# Side-chain requirements of a minibinder against a *Roseitalea porphyridii* N-acetyltransferase

The binder covers a surface of the *Roseitalea porphyridii* N-acetyltransferase formed mainly by β-strands, a neighbouring loop and the basic C-terminal tail. Exposed aliphatic side chains lie there among charged ones.

Target sequence: MVDVASLPIAREEYDGKGRYLIAAPGGATAEMSYSRVNDGLIIIDHTEVPDAFRGTGTGRRLLDQLIADARAANTRIVPLCPFAKAQFDRHPEWVDLLETRVRVKPKPER

The starting minibinder has 85 residues, with four strands and a helix.

Starting sequence: MIKFDFQILEIPDPNNKEIYIIIVYFYDKNGILKRIIFIFALIKNPDTGKYKLLKLSYAAKGIDDEEIIRKAKEAAMEMLKELLQ

Computed backbone of the complex, before any changes:
Amino acid sequence: MVDVASLPIAREEYDGKGRYLIAAPGGATAEMSYSRVNDGLIIIDHTEVPDAFRGTGTGRRLLDQLIADARAANTRIVPLCPFAKAQFDRHPEWVDLLETRVRVKPKPER
Amino acid sequence: MIKFDFQILEIPDPNNKEIYIIIVYFYDKNGILKRIIFIFALIKNPDTGKYKLLKLSYAAKGIDDEEIIRKAKEAAMEMLKELLQ
Repeated sequence: MVDVASLPIAREEYDGKGRYLIAAPGGATAEMSYSRVNDGLIIIDHTEVPDAFRGTGTGRRLLDQLIADARAANTRIVPLCPFAKAQFDRHPEWVDLLETRVRVKPKPER
Repeated sequence: MIKFDFQILEIPDPNNKEIYIIIVYFYDKNGILKRIIFIFALIKNPDTGKYKLLKLSYAAKGIDDEEIIRKAKEAAMEMLKELLQ
């Protein structure tokens, strides 16, 4: 009977680590976490949406809030977590937020 | 003995000279793939050509084993040394 779509999103950041989270009654917590590289660059590194939130669009709500904050702060994003990466792939309108200078480096040979 | 695998990303950043992201992958006791993300901010000394580590941070969500985190950090540092030579 709790409408998870109405639960508030909280944001916290400390010492270069941050997250967006939604806490349900009963203790389940959905979160999207990021690592701050500098004032203008974050890396979305983890998304966790427990079964209590499955099918409710909660991961997308967390990302939408992160994107809104990034636009307001002129912050670029490396969407490293698979959920965020997939969402950016499906949303060409978010390309202005991508950190496009990322280069994949090969591992040194043995 | 834990076997680590790696993914390496480089980001040139005008505010920091070079950023390396070294992702360390391993399987936990239950066979579940885990990762720890290490972020290295470096500056190159223009006179010596040597790199100086300005900041190291990491994300280890869902990993409580401090020994594994320490070992992964050592592996990431070794990888960084190989990349910078």

Every structure and every effect on binding described here comes from computation, not from experiment. Mutations are always in the binder, and each variant is made from and compared with the working design, the best obtained up to that point.

## 1. Pro14Asp

Pro14, in the first strand, grazes target Arg101. By the model's reckoning, the Pro14Asp variant binds about as well as the starting design, which is retained. Aspartate finds no lasting partner, suggesting that this position contributes little.

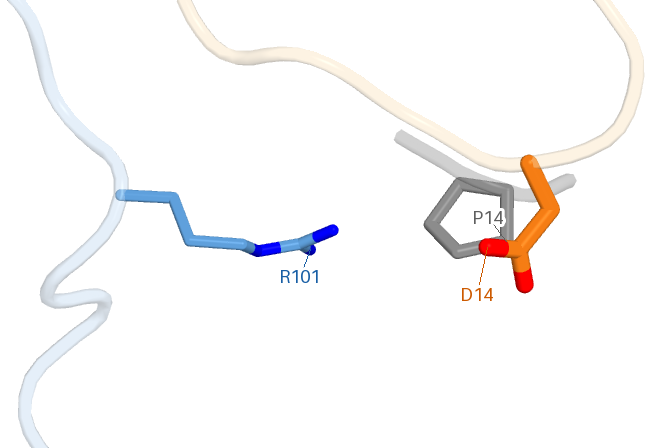
Pro14Asp beside target Arg101, with the old side chain gray, the new one orange and target residues blue. The close-ups each come from a single predicted structure, whose polar contacts are dashed; the discussion ignores those that don't recur across predictions.

## 2. Glu10Gln

Glu10 pairs its backbone with that of target Arg103 and lies against target Lys105, forming a salt bridge. The Glu10Gln variant shows essentially unchanged predicted binding and is not adopted. Glutamine preserves everything except the salt bridge, which therefore appears dispensable.

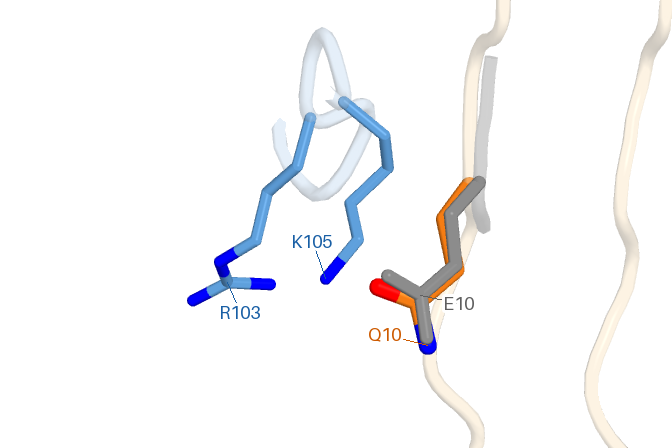
Glu10Gln with target Arg103 and Lys105.

## 3. Asp13Leu, Arg35Ser and Ala59Ser

Asp13 brushes target Arg101, Arg35 hydrogen-bonds to the backbone of target Asp45, and Ala59 rests against that same aspartate. Computed binding by this variant trails that of the working design by a wide margin. The binder cannot be placed reliably, so neither new contacts nor individual blame can be assigned.

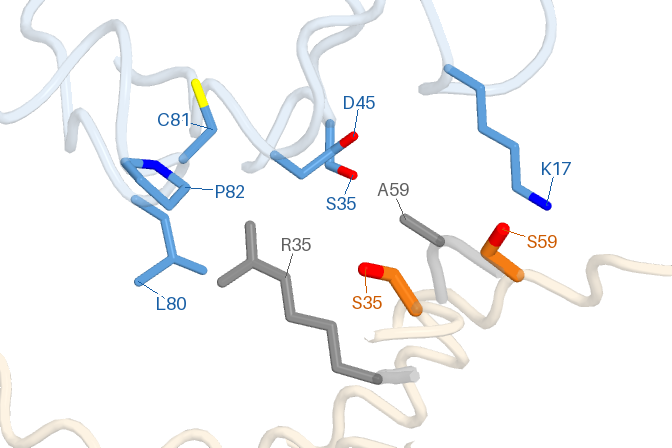
Arg35Ser and Ala59Ser overlaid on the earlier pose, near target Lys17, Asp45 and Leu80.

## 4. Asp5Pro, Lys55Arg and Glu82Ala

Asp5 forms a salt bridge with target Lys107, Lys55 skims target Arg36, and the helical Glu82 meets target Pro108. In this variant, the predicted association is far weaker than in the working design. No dependable binding geometry emerges. Proline may distort the first strand, but its effect is not isolated.

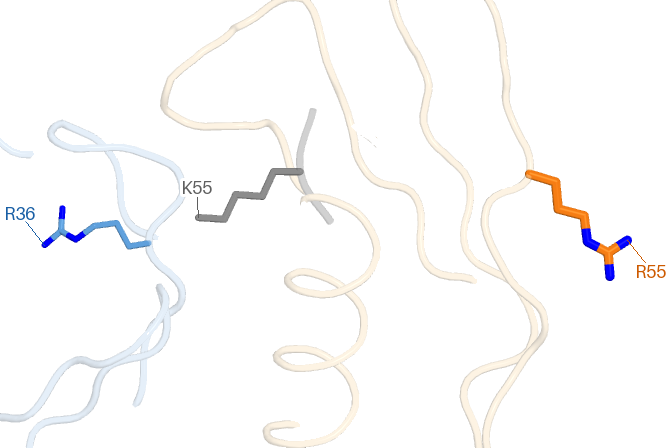
Lys55Arg overlaid on the earlier pose, beside target Arg36.

## 5. Asn16Ile

Asn16 occupies a loop and has no persistent target contact. By the model's reckoning, the Asn16Ile variant is a much weaker binder than the working design. Isoleucine only grazes target Val37 and Asn38, yet the binder shifts. Contacts form elsewhere, including binder Leu56 against target Val37, while binder Ile8 and Ile11 lose their packing against target Lys107 and Val102, respectively. A loosened hold on the tail may outweigh the gains.

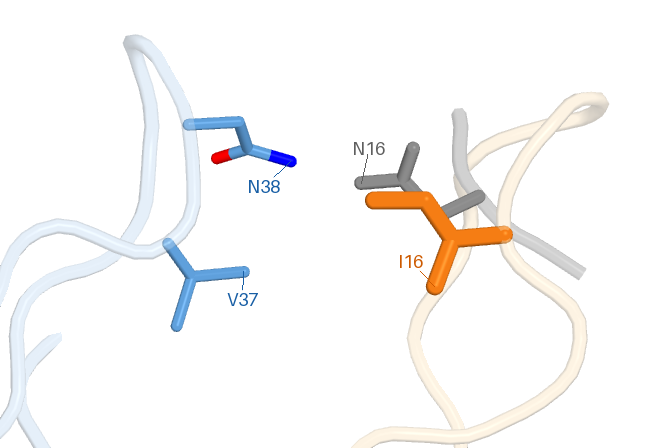
Asn16Ile with target Val37 and Asn38.

## 6. Ile11Leu

Ile11, in the first strand, sits against target Glu99 and Val102. The Ile11Leu variant shows poorer modelled binding. Leucine keeps both partners and adds target Arg101, which loses its hydrogen bond to the backbone of binder Pro12. The contacts give no clear explanation, although leucine generally suits a strand less well than isoleucine.

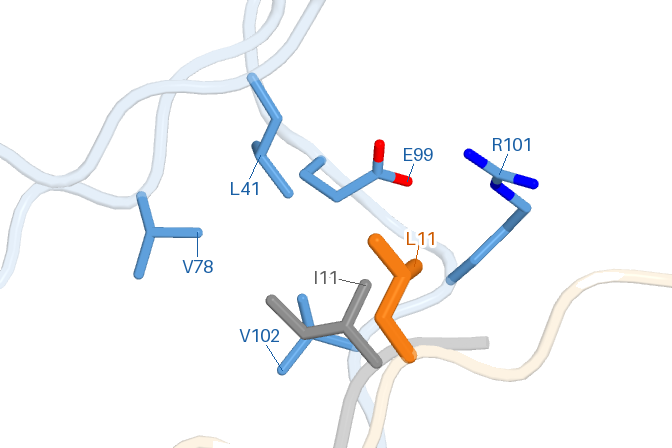
Ile11Leu among target Glu99, Arg101 and Val102.

## 7. Leu9Ala

Leu9, on the same strand, covers target Val102 and Val104. Predicted binding by the Leu9Ala variant falls short of that of the working design. Alanine scarcely reaches either valine, and the backbone hydrogen bond of binder Pro12 again disappears. Reduced hydrophobic burial is the likely cost.

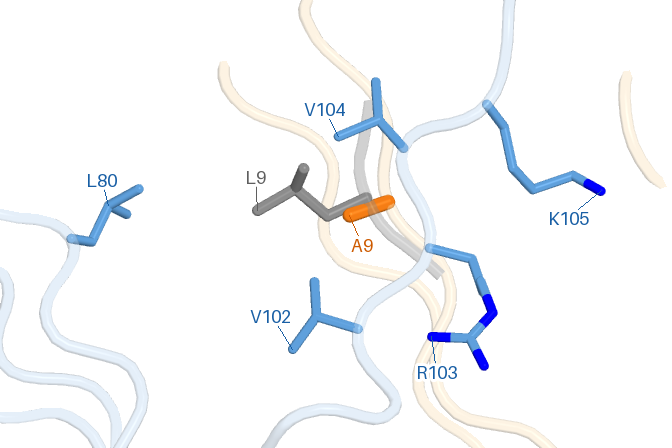
Leu9Ala facing target Val102 and Val104.

## 8. Ala41Trp

Ala41, in the third strand, makes no sustained contact with the target. In the Ala41Trp variant, the computed association is stronger, and this becomes the working design. Tryptophan lies against target Val37 and hydrogen-bonds to its backbone, while binder Glu10 gains a salt bridge to target Arg103. The indole probably helps by bringing both a broad nonpolar face and a hydrogen-bond donor to a site beyond alanine's reach.

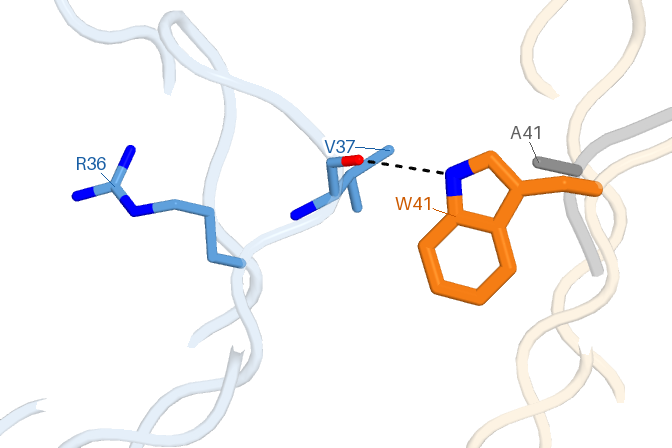
Ala41Trp with target Arg36 and Val37.

## 9. Glu82Leu

Glu82 leans from the helix onto target Pro108. By the model's reckoning, the Glu82Leu variant is about as good a binder as the working design, which stands. Leucine makes the same contact, so charge seems unimportant here.

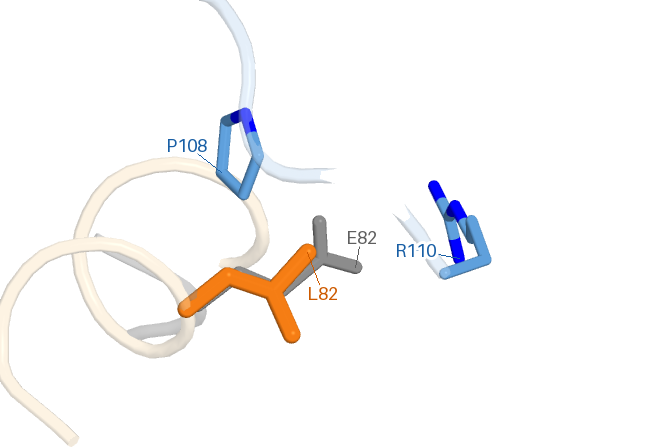
Glu82Leu with target Pro108 and Arg110.

## 10. Ile39Met

Ile39, in the third strand, abuts target Ile43. The Ile39Met variant shows poorer predicted binding. Methionine retains that partner and also reaches target Ser35, so lost contacts are not the explanation. Its flexible chain may be costlier to order than compact, β-branched isoleucine.

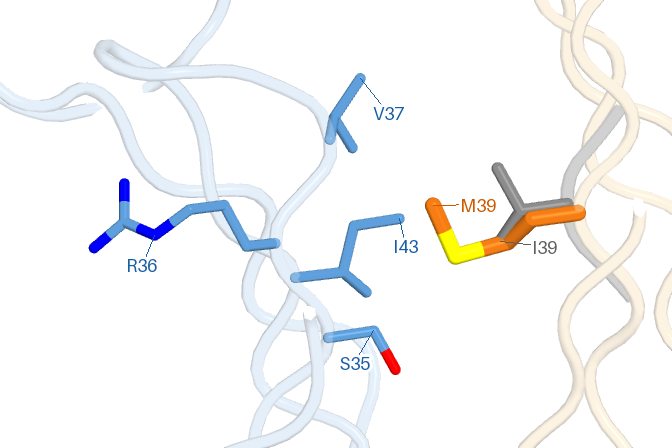
Ile39Met near target Ser35 and Ile43.

## 11. Ile11Val, Arg35Ser and Leu83Trp

Ile11 touches target Val102, Arg35 bonds to the backbone of target Asp45, and Leu83 rests on target Pro108. Modelled binding by this variant trails that of the working design. Valine contacts target Leu41 instead, serine disengages, and binder Glu10 loses its bridge to target Arg103. Tryptophan keeps target Pro108 and adds target Lys105 and a hydrogen bond to the backbone of target Pro106. The losses plausibly dominate, though the effects cannot be separated.

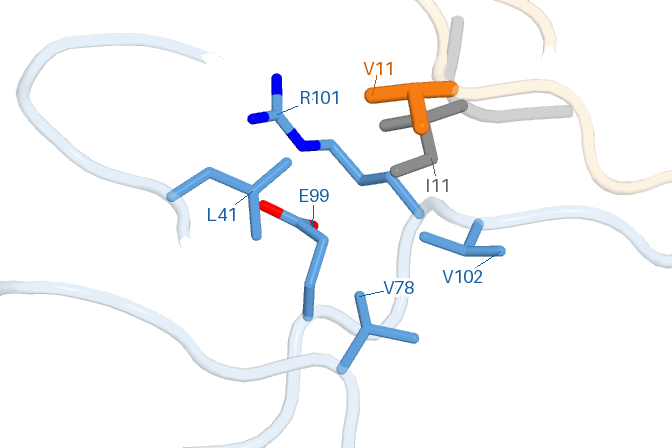
Ile11Val near target Leu41 and Val102.

## 12. Ile8Asp, Leu9Trp and Ile39Asp

Ile8 pairs with the backbone of target Lys105 and lies along that residue and target Lys107. Leu9 covers target Val102 and Val104, and Ile39 meets target Ile43. In this variant, the expected association is far weaker than in the working design, and the binder's placement is uncertain. Buried carboxylates or crowding by tryptophan could each contribute.

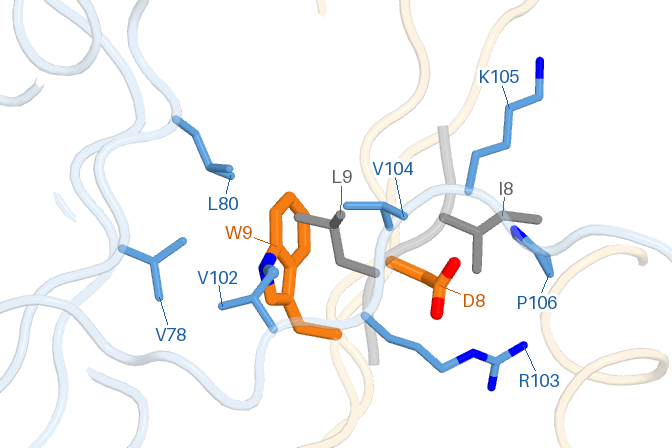
Ile8Asp and Leu9Trp near target Val102, Val104 and Lys105.

## 13. Arg35Lys

Arg35 donates a hydrogen bond from the third strand to the backbone of target Asp45. By the model's reckoning, the Arg35Lys variant is a weaker binder than the working design. Lysine loses the bond and only brushes target Asp45, Leu80, Cys81 and Pro82. Since charge is conserved, the reach and geometry of the guanidinium group probably matter.

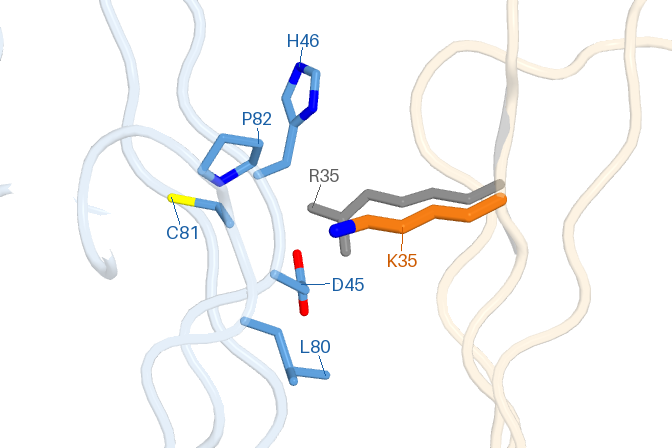
Arg35Lys with target Asp45, Leu80, Cys81 and Pro82.

## 14. Ile11Arg

Ile11 makes a nonpolar contact with target Val102. The Ile11Arg variant shows much poorer computed binding. Arginine keeps that contact but brings its positive charge close to target Arg101, making repulsion a likely cause. Binder Pro12 and Ala59 also lose their packing against target Arg101 and Asp45, respectively, although binder Leu83 reaches target Lys105.

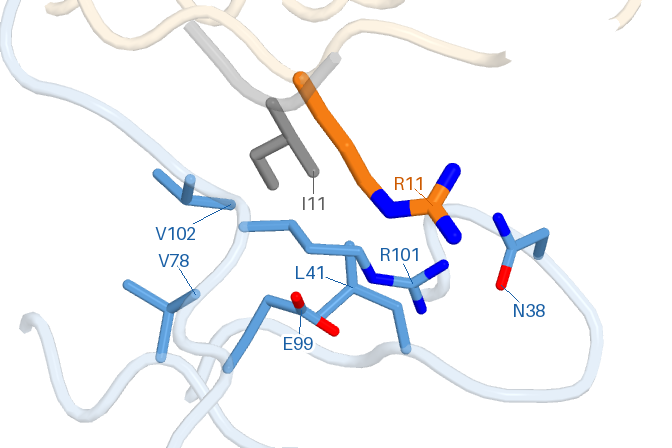
Ile11Arg near target Arg101 and Val102.

## 15. Glu10Ser

Glu10 now forms salt bridges with both target Arg103 and Lys105, alongside its backbone pairing. Predicted binding by the Glu10Ser variant surpasses that of the working design, which it replaces. Serine gives up the bridges but keeps the pairing and the contact with target Lys105, against which binder Tyr20 now settles. Because glutamine made no evident difference earlier, smaller size may matter more than loss of charge, perhaps by making room for the tyrosine.

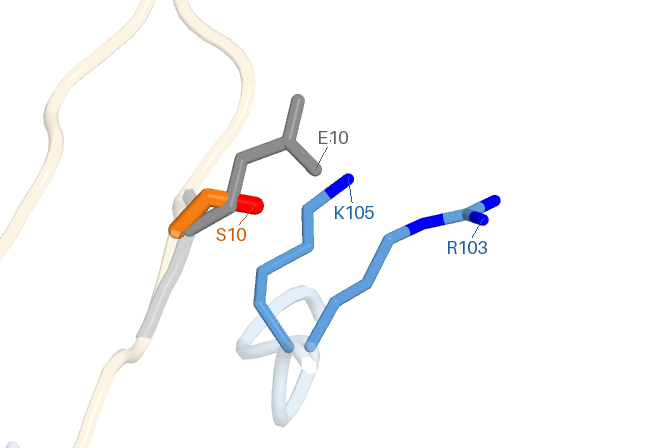
Glu10Ser with target Arg103 and Lys105.

## 16. Asp13Leu, Lys34Arg and Tyr58His

Asp13 now skims target Asn38, Lys34 has no regular partner on the target, and the backbone of Tyr58 hydrogen-bonds to target Lys17. In this variant, the modelled association is stronger than in the working design, and all three mutations are carried forward. Leu13 lightly contacts target Val37, Asn38, Leu41 and Arg101, Arg34 remains unengaged, and His58 keeps the backbone bond. Binder Pro12 loses its hydrogen bond to target Arg101, so that bond appears inessential. Leucine may suit this partly nonpolar patch, but it also occurs in design 3, and no single mutation can be credited.

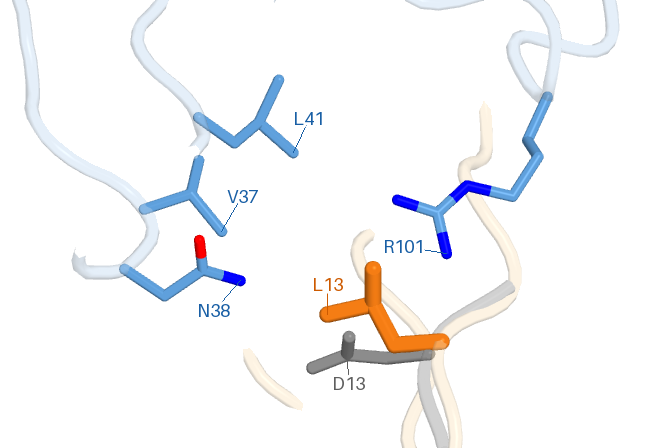
Asp13Leu among target Val37, Asn38, Leu41 and Arg101.

## 17. Glu82Leu

In the current working design, Glu82 makes only glancing contact with target Pro108. By the model's reckoning, the Glu82Leu variant binds about equally well, and it is not adopted. Leucine sits more fully against the proline, but this contact apparently adds little, consistent with design 9.

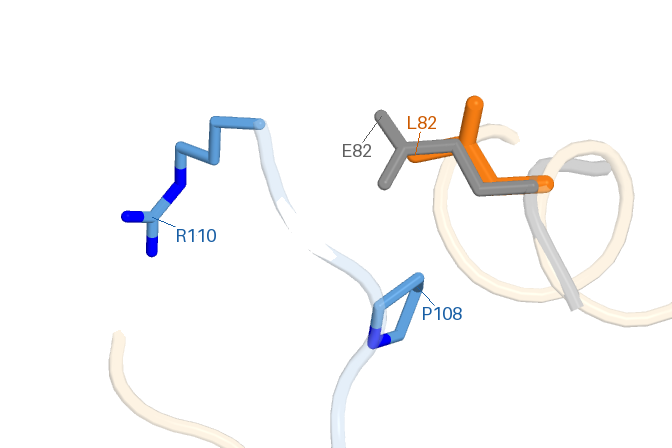
Glu82Leu beside target Pro108 and Arg110.

## The resulting interface

Design 16 is the best overall, combining Glu10Ser, Asp13Leu, Lys34Arg, Ala41Trp and Tyr58His. It is predicted to bind far better than the starting design, and its interface is modelled with confidence.

Final sequence: MIKFDFQILSIPLPNNKEIYIIIVYFYDKNGILRRIIFIFWLIKNPDTGKYKLLKLSHAAKGIDDEEIIRKAKEAAMEMLKELLQ

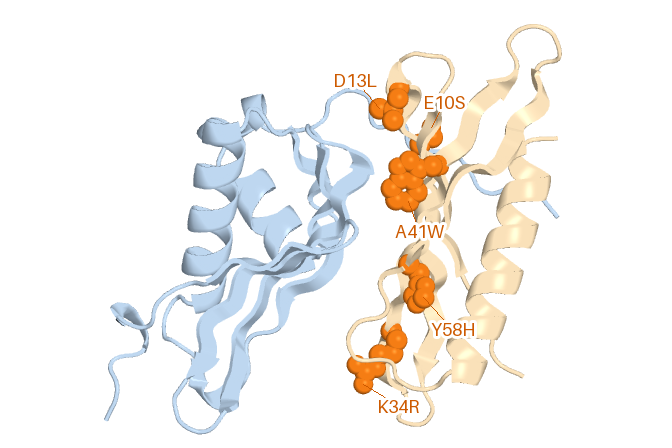
The final complex, with the target pale blue, the binder pale orange and side chains that differ from the start as orange spheres.

The predictions favor a binder whose first strand pairs with the target's tail through the backbones of positions 8 and 10. Along that strand they favor a substantial aliphatic residue such as leucine at 9, a small serine at 10 and isoleucine at 11. Against the target's strands, they favor binder Arg35 bonding to the backbone of target Asp45, binder Ile39 on target Ile43, and binder Trp41 on target Val37. The binder's isoleucines 19, 21, 23 and 37 complete this nonpolar face but are untested, while its positions 14 and 82 tolerate the single mutations tried.

The predictions disfavor positive charge at binder position 11, truncation at 9, isoleucine at loop position 16, and even the conservative replacements tried at 11, 35 and 39. Proline at 5 and aspartate at 8 or 39 also warrant caution, although that evidence comes only from combined mutations.